The target was PurS from Euryarchaeota, a subunit of the purine biosynthesis enzyme phosphoribosylformylglycinamidine synthase. Its site comprised a loop, an adjoining helical face bearing arginines and a histidine, and a second loop beyond.

Target sequence: MKFDVTITIALKEGMLDPEARAIRHALANLGFATGDLSTARLFRISIDAEDAAAAREEARAICERLLANPVIHRYTIEVE

The binder was an antibody Fv, with its heavy chain (HC) and light chain (LC) each numbered sequentially. Residues without either label belong to the target.

Starting design: VH: QVQLVESGPGRVKPSQTLSLTCTVSGDSVSKSKVFWNWIRQPAGKELEWIGRILKTGTTNYNPSLKSRVTISVDRSKNEFSLTLNSVTAADTAVYFCGRVSEQGSSAYWGQGTLVTVSS VL: AIQMTQSPSTLSASVGDRVTITCRASQDGDFYVAWYQQKPGKAPKLLIYDDIFLASGVPTRFSGSGSGTEFTLTISSLQPDDFASYYCQQLSDTVTFGRGTKVEIK

The predicted pose of the binder on its target:
């Protein structure tokens, strides 16, 4: 069966985010008043698996082996 | 209306352990995206950062103090604490606890508590 | 760990003066700079965060600037309430304060 899986990858809490900092500074230069800013990457992927639990485990393996750096990232997996 | 209050003994003998508690009201120690901090200031001297903790238990410590320092969180009492082992007179200072947002945009500090290390 | 060298250590000024305080980081890298004000017997008060941003409720006469390894706090027109000590701070995986600058009445 095919499962639609949404993966969201972000920095772990407490990590510095140079990209977010650069964006905040650029927004200030453009005249926007902003507070805190953070970023994440969202992936939508179709996974063939026996069931939803198997699809979730395959998505976890994809994150651990390619999409995320487990040292600095956290991720969430939603199987539809 | 976040308030942080330091508590603990005002005096500790050399070589013993200094233990302080920060009681948090108007907010939760389980709050995301904030650091729970300890800093100190000897009389007439500079501010010194001791360490910080996230709600997850992840800590960062001042490298010069790391071998002697432990910071922990008690969710049931809504507190976080500082333990500093093997104190000397150099550890005499006013100790402040604080909440600093992850990106540094807000900071709340307690009024401070004096700890004197003496025989 | 990143060291912050703050100068001057003491600054004498009059009301209305433009005051500039400098901090230099021991290395370039990924860190945020904050500036704090502290009056005797009180907790430090955040003035500037992330190098340039004014903290909530802080008067606009305070400003932060700098990049790389050199950072500056400026008070455009010193007021009586501004006689205090000022500390820069780097935030990374550690936190380091500068040694402070005492701003005194000339």
């Amino acid at each position: 069966m095919k499962f639609d899986v949404t993966i969201t990858i972000a920095l772990k809490e407490g990590m510095l985010d140079p990209e977010a900092r650069a964006i905040r500074h650029a927004l200030a230069n453009l005249g926007f008043a902003t507070g805190d800013l953070s970023t994440a990457r969202l992936f939508r992927i179709s996974i063939d698996a026996e069931d939803a639990a198997a699809a979730r485990e395959e998505a976890r393996a994809i994150c651990e082996r390619l999409l995320a750096n487990p040292v600095i990232h956290r991720y969430t997996i939603e199987v539809e | 209306q976040v308030q942080l209050v330091e508590s603990g003994p005002g005096r500790v003998k050399p070589s013993q352990t200094l233990s302080l508690t920060c009681t948090v009201s108007g907010d939760s120690v389980s709050k995301s995206k904030v650091f729970w901090n300890w800093i100190r200031q000897p009389a007439g001297k500079e501010l010194e950062w001791i360490g910080r903790i996230l709600k997850t238990g992840t800590t960062n410590y001042n490298p010069s103090l790391k071998s002697r320092v432990t910071i922990s969180v008690d969710r049931s009492k809504n507190e976080f604490s500082l333990t500093l082992n093997s104190v000397t007179a150099a550890d005499t200072a006013v100790y402040f606890c604080g909440r600093v947002s992850e990106q540094g945009s807000s900071a709340y500090w307690g009024q401070g508590t004096l700890v004197t290390v003496s025989s | 760990a990143i060291q912050m060298t703050q100068s001057p250590s003491t600054l004498s000024a009059s009301v209305g003066d433009r005051v500039t305080i400098t901090c230099r980081a021991s290395q370039d890298g990924d860190f945020y700079v904050a500036w704090y004000q502290q009056k005797p017997g009180k907790a430090p008060k955040l003035l500037i965060y992330d190098d340039i941003f004014l903290a909530s409720g802080v008067p606009t006469r305070f400003s932060g600037s700098g990049s790389g390894t050199e950072f500056t706090l400026t008070i455009s027109s010193l007021q009586p309430d501004d006689f205090a000590s000022y500390y820069c701070q780097q935030l990374s995986d550690t936190v380091t304060f500068g040694r402070g600058t005492k701003v005194e009445i000339k």

All structures and outcomes here were computed, and none was confirmed by experiment. Each candidate was made from the best design so far, called the reference, and compared with it.

The first candidate carried LC S92A, at a CDR-L3 serine that only grazed Leu16. Predicted engagement of the target persisted unchanged. Alanine grazed the same leucine, suggesting that the hydroxyl had contributed little. The mutation was not kept.

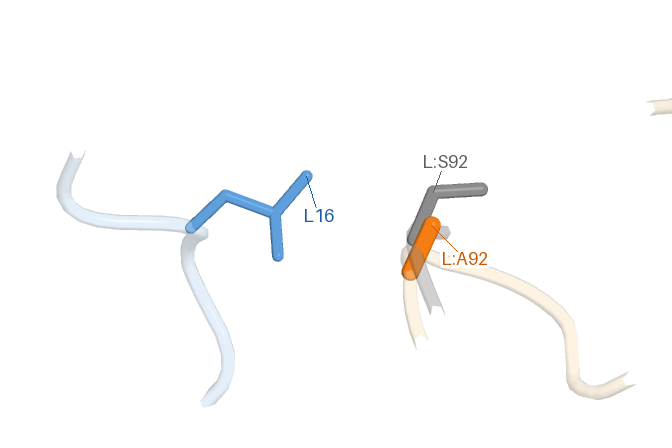
LC S92A is shown beside Leu16, with the old side chain gray, the new one orange and target residues blue. Here and below, any dashes link polar atoms that lie close in one sampled model; the description keeps to bonds found in a majority of the models.

HC S32V/F35L altered CDR-H1, where the serine brushed Glu13 and the phenylalanine packed on Gly14. Placed in the reference, the pair shifted predicted binding unfavorably and was dropped. No reliable pose emerged. Glycine leaves the backbone exposed, and a flat ring may cover it better than leucine does, although the valine could also have been responsible.

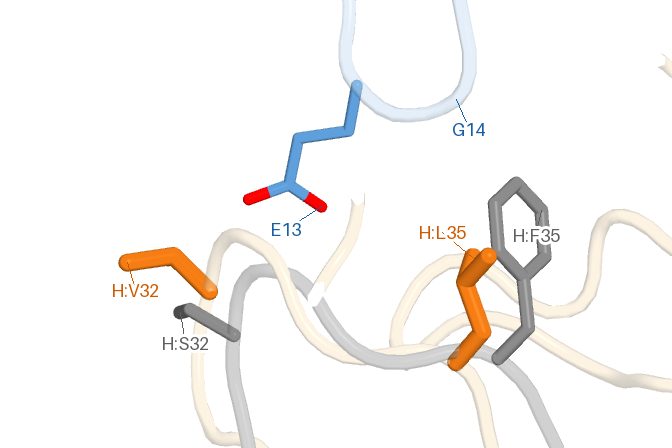
HC S32V/F35L is shown with Glu13 and Gly14.

Next came HC Q103H/LC Y32D. HC Gln103, in CDR-H3, hydrogen-bonded to Arg24 and the Leu37 backbone and packed on Asp36, while LC Tyr32, in CDR-L1, lay against Leu16 and Arg21. With these mutations, predicted affinity fell, and both were discarded. The complex could not be placed with confidence. Histidine may not reproduce the hydrogen bonds of a flexible amide, and aspartate is a poor partner for leucine, but the effects were not separated.

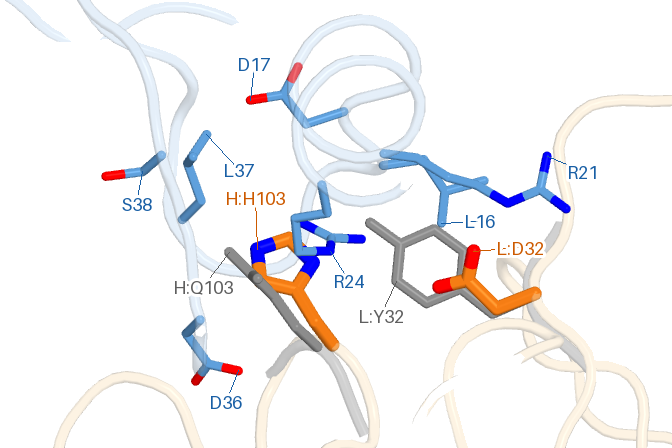
HC Q103H/LC Y32D is shown with Leu16, Arg21, Arg24, Asp36 and Leu37.

HC S32L/R52I replaced the serine near Glu13 and a CDR-H2 arginine that had no stable contact with the target. When modeled, the pair appeared to impair binding and was set aside. There was no dependable pose, and the old contacts did not explain the loss. A larger, nonpolar residue at HC 32, or removal of the arginine, may have disturbed the binder's own loops.

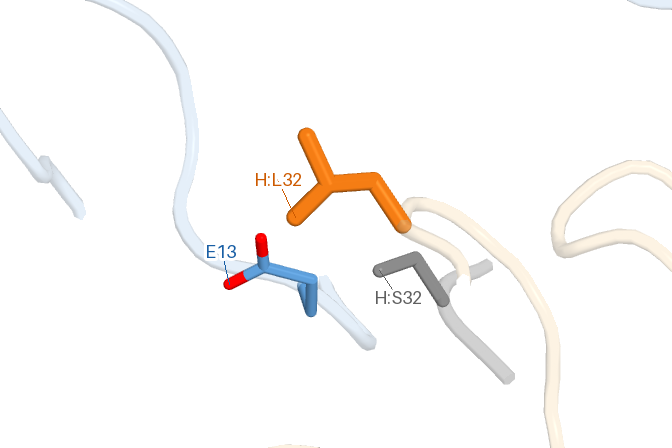
HC S32L is shown near Glu13.

In HC S105D/LC Y32K, the CDR-H3 serine had hydrogen-bonded to Asp36, and the tyrosine had packed on Leu16 and Arg21. Compared with the reference, the candidate produced looser predicted binding and was not retained. Its pose was uncertain. Either mutation could have brought like charges together, aspartate facing Asp36 or lysine facing Arg21.

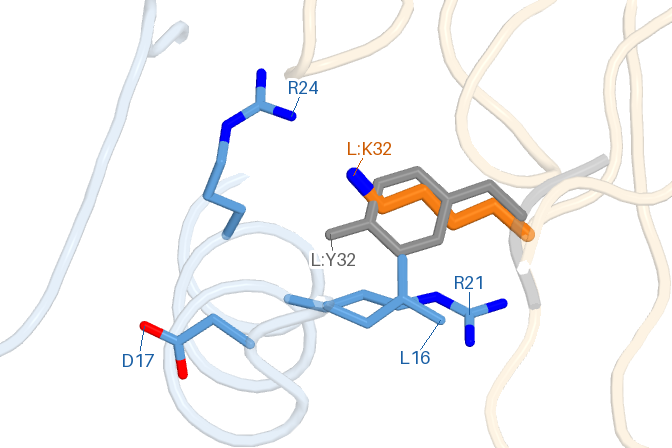
LC Y32K is shown with Leu16, Asp17, Arg21 and Arg24.

HC Q103G removed the side chain of the glutamine that spanned Arg24, Asp36 and Leu37. In comparison to the reference, this binder showed a predicted loss of affinity, so glutamine stayed. No trustworthy pose remained. Because the mutation came alone, the loss could be assigned to this position, where glycine probably sacrificed polar contacts and may also have loosened CDR-H3.

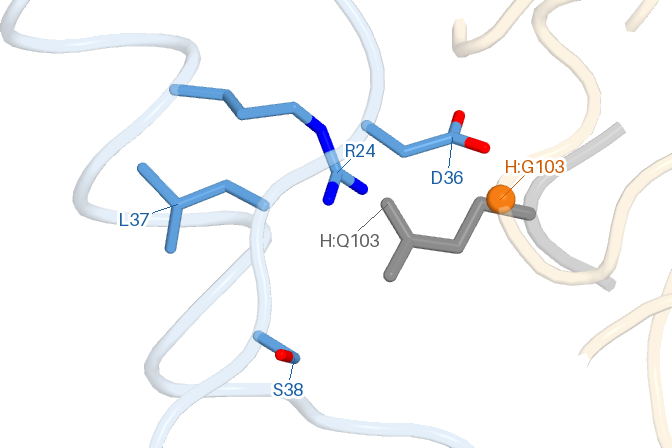
HC Q103G is shown with Arg24, Asp36, Leu37 and Ser38.

LC D30R/Y32R put arginines into CDR-L1, in place of the aspartate resting on Pro18 and the tyrosine against Leu16 and Arg21. Computed engagement of the target waned, and the pair was dropped. The binder found no convincing orientation. Added positive charge plausibly suited neither the nonpolar leucine and proline nor the arginine-rich helix beside them.

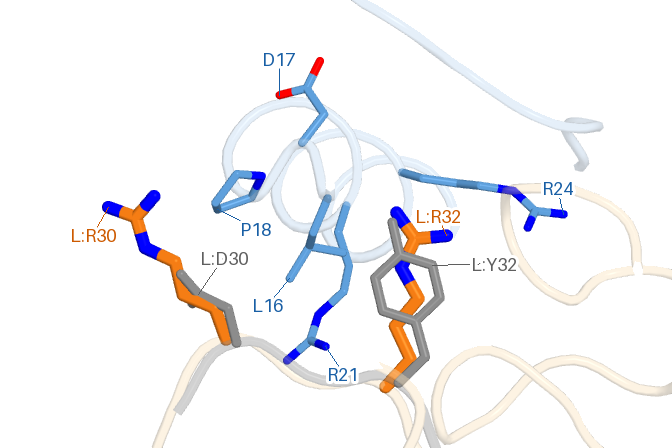
LC D30R/Y32R is shown with Leu16, Pro18, Arg21 and Arg24.

LC F53L changed a CDR-L2 phenylalanine that packed on Arg24 and Ala28. Placed in the reference, it left predicted binding about where it was and was not adopted. Leucine packed on His25 instead. Elsewhere, HC Gln103 gained packing on Arg24 and LC Tyr32 a hydrogen bond to the Asp17 backbone, while LC Asp30 lost Pro18 and LC Asp51 lost His25. These exchanges apparently balanced out.

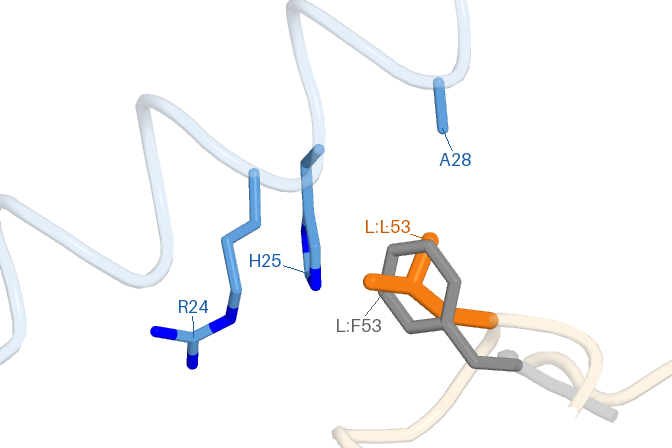
LC F53L is shown with Arg24, His25 and Ala28.

The binder was next modified through LC F31Y/D51E. The phenylalanine had made a backbone hydrogen bond with Arg21, and the aspartate had formed a salt bridge with Arg21 and packed on His25. Predicted affinity held steady, and the reference stood. Glutamate kept the salt bridge but not the packing, while tyrosine only skimmed Arg21. LC Tyr49 gained packing on Arg24, and LC Asp50 gained packing on Arg21 but lost its backbone hydrogen bond with His25. Either acid seemed able to pair with Arg21.

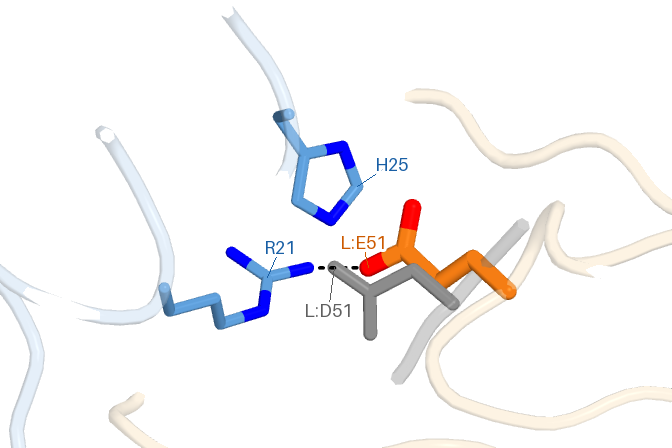
LC D51E is shown with Arg21 and His25.

LC F31M changed only the phenylalanine that made the backbone hydrogen bond with Arg21. When modeled, it appeared to leave binding unaffected and was not carried forward. Methionine preserved that bond, and LC Asp50 gained packing on Arg21. A main-chain interaction need not depend on the side chain, which may explain the tolerance here.

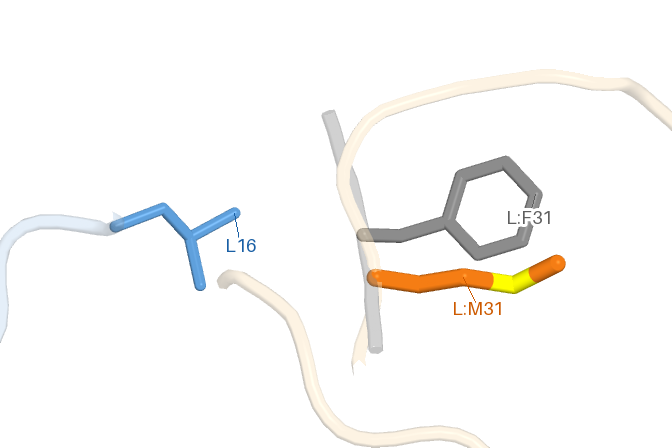
LC F31M is shown near Leu16.

HC K55S/LC Y32K replaced a CDR-H2 lysine in slight contact with Glu13 and the tyrosine lying on Leu16 and Arg21. Against the reference, it produced looser computed binding and was discarded. The pose was unreliable. Every candidate with a charge at LC 32 had now lost ground, suggesting a need for nonpolar surface there, although each had carried another mutation too.

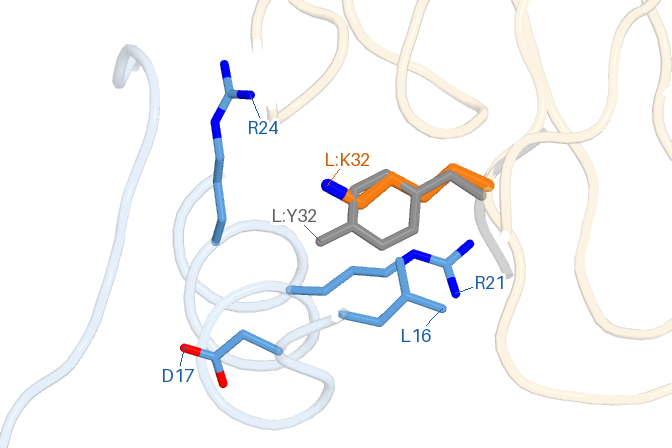
LC Y32K is shown among Leu16, Asp17, Arg21 and Arg24.

LC D50Y replaced a CDR-L2 aspartate that formed salt bridges with Arg21 and Arg24, packed on Arg24, and hydrogen-bonded with His25, including through the backbone. In comparison to the reference, this binder showed a predicted gain in affinity and became the new reference. Tyrosine packed on both arginines and kept the backbone bond with His25. LC Tyr49 now packed on and hydrogen-bonded to Arg24, and HC Lys33 gained a backbone hydrogen bond with Glu13. Arginine offers a flat guanidinium group and a long aliphatic stem, so a ring lying against it may be worth more than an exposed salt bridge that competes with water.

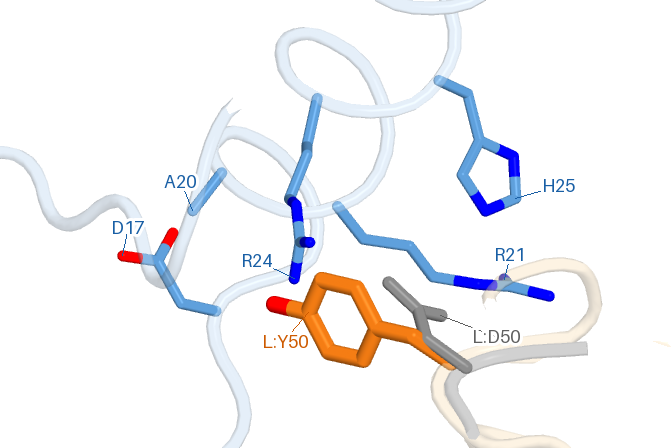
LC D50Y is shown with Asp17, Ala20, Arg21, Arg24 and His25.

HC K55R/LC D30N changed the lysine that brushed Glu13 and the aspartate that packed on Pro18. Predicted engagement intensified, and both mutations joined the reference. Arginine formed a salt bridge with Glu13, and asparagine packed on Leu16 as well as Pro18. The guanidinium probably met the carboxylate more readily, and a neutral amide may sit more comfortably on nonpolar residues, but neither mutation could be credited alone.

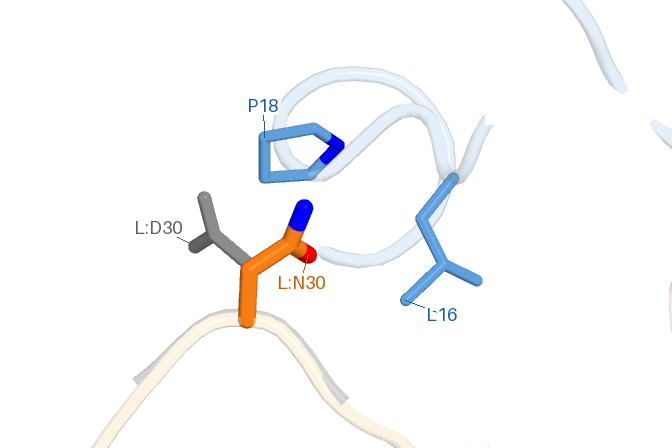
LC D30N is shown with Leu16 and Pro18.

HC K31T replaced a CDR-H1 lysine that made only glancing contact with Glu13. Placed in the reference, it left computed binding essentially where it was and was not kept. Threonine was equally peripheral, suggesting that the lysine's charge had done little for the interface.

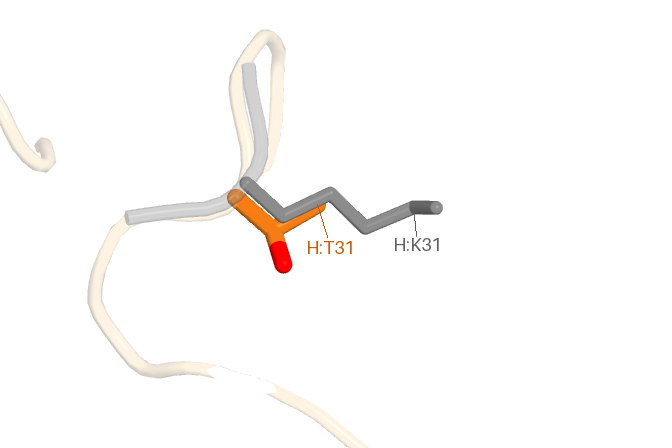
HC K31T is shown with no target residue close enough to be drawn.

LC Y49L/Y50W changed adjacent tyrosines. The first, a framework residue, hydrogen-bonded to and packed on Arg24, while the second packed on Arg21 and Arg24 and made a backbone hydrogen bond with His25. With these mutations, predicted affinity fell sharply, and both were rejected. No credible pose was found. Leucine lacks both the ring and the hydroxyl, and tryptophan may have been too bulky.

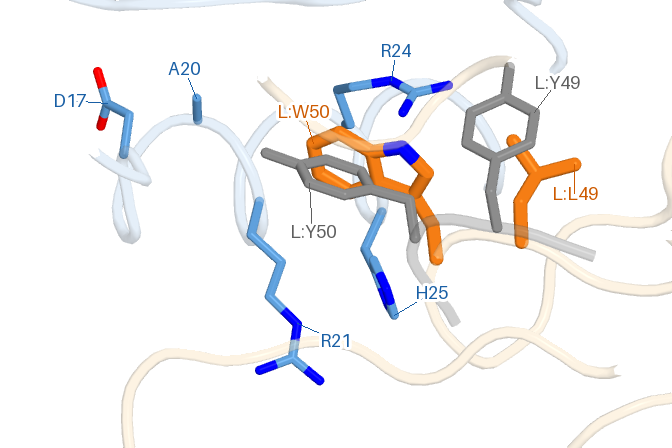
LC Y49L/Y50W is shown with Ala20, Arg21, Arg24 and His25.

LC Y50W/F53L changed the same tyrosine on the arginines, together with the phenylalanine now covering Arg24, His25 and Ala28. When modeled, the pair appeared to impair binding severely and was dropped. Tryptophan kept the tyrosine's contacts and added Ala20, and HC Ser105 regained its hydrogen bond to Asp36, but leucine packed only on Arg24. Tryptophan was common to both large losses, and LC F53L alone had been neutral in an earlier reference. The larger ring was therefore the likelier cause, though it was never tested alone and its contacts did not reveal why.

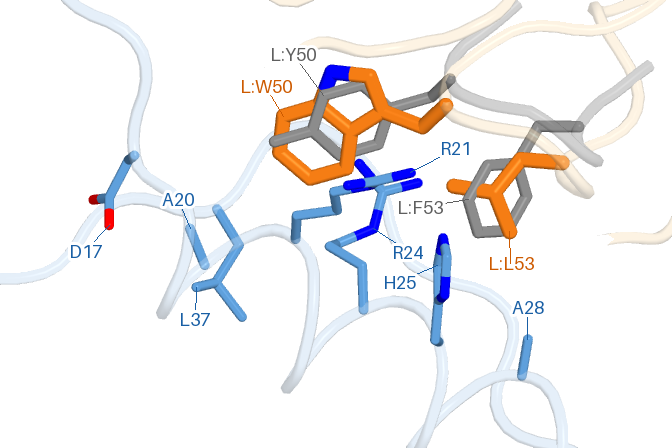
LC Y50W/F53L is shown with Ala20, Arg21, Arg24, His25 and Ala28.

LC Y32I/L91R replaced the tyrosine on Leu16 and Arg21 and a CDR-L3 leucine that just reached Leu16. Compared with the reference, it produced tighter predicted binding, and both mutations were kept. Isoleucine packed on Leu16 without Arg21, arginine lightly touched Gly14 and Leu16, and LC Tyr50 gained a hydrogen bond to the Arg21 backbone. Unlike the charged replacements, isoleucine preserved a nonpolar partner for Leu16 and may have let the neighboring tyrosine settle, although the arginine's share remained unknown.

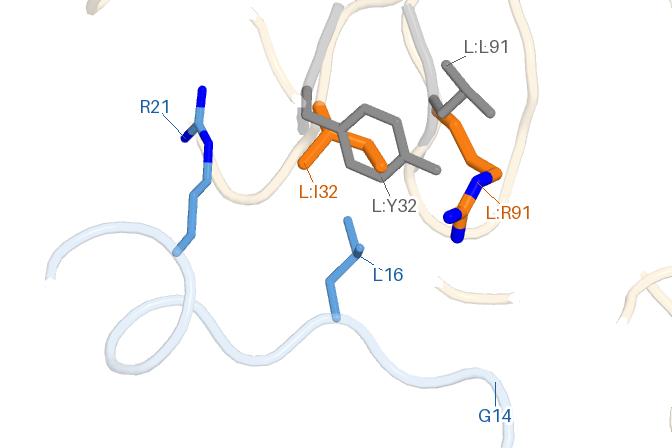
LC Y32I/L91R is shown with Gly14, Leu16 and Arg21.

This candidate was the best overall, carrying HC K55R and LC D30N/Y32I/D50Y/L91R. Its predicted binding was far better than that of the starting design, and its modeled interface was moderately confident.

Final design: VH: QVQLVESGPGRVKPSQTLSLTCTVSGDSVSKSKVFWNWIRQPAGKELEWIGRILRTGTTNYNPSLKSRVTISVDRSKNEFSLTLNSVTAADTAVYFCGRVSEQGSSAYWGQGTLVTVSS VL: AIQMTQSPSTLSASVGDRVTITCRASQDGNFIVAWYQQKPGKAPKLLIYYDIFLASGVPTRFSGSGSGTEFTLTISSLQPDDFASYYCQQRSDTVTFGRGTKVEIK

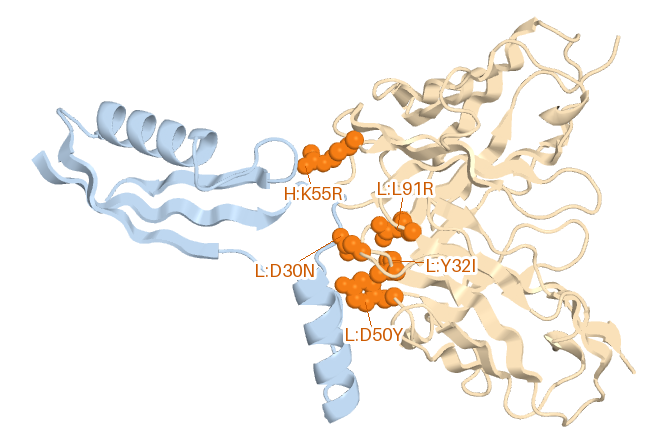
The whole final complex is shown with the target pale blue, the binder pale orange and side chains that differ from the start as orange spheres.

On the target's helix, the predictions favored aromatic packing supported by polar contacts: tyrosines at LC 49 and 50 against the arginines, an acid at LC 51 for Arg21, and nonpolar residues at LC 52 and 53 over His25 and its neighbors. At Leu16 and Pro18, they favored uncharged partners, with isoleucine at LC 32 and asparagine at LC 30. Around Glu13 and Gly14, the preferred design used HC Arg55 for a salt bridge, HC Phe35 and HC Leu54 for packing, and HC Glu102 for a hydrogen bond to the target backbone. HC Gln103 was best retained for Asp36 and Leu37. LC 31, LC 92 and HC 31 tolerated the changes tried.

The predictions argued most directly against glycine at HC 103. From paired mutations, they also cautioned against charge at LC 32, tryptophan at LC 50, loss of LC Tyr49, larger nonpolar residues at HC 32, and an acid facing Asp36.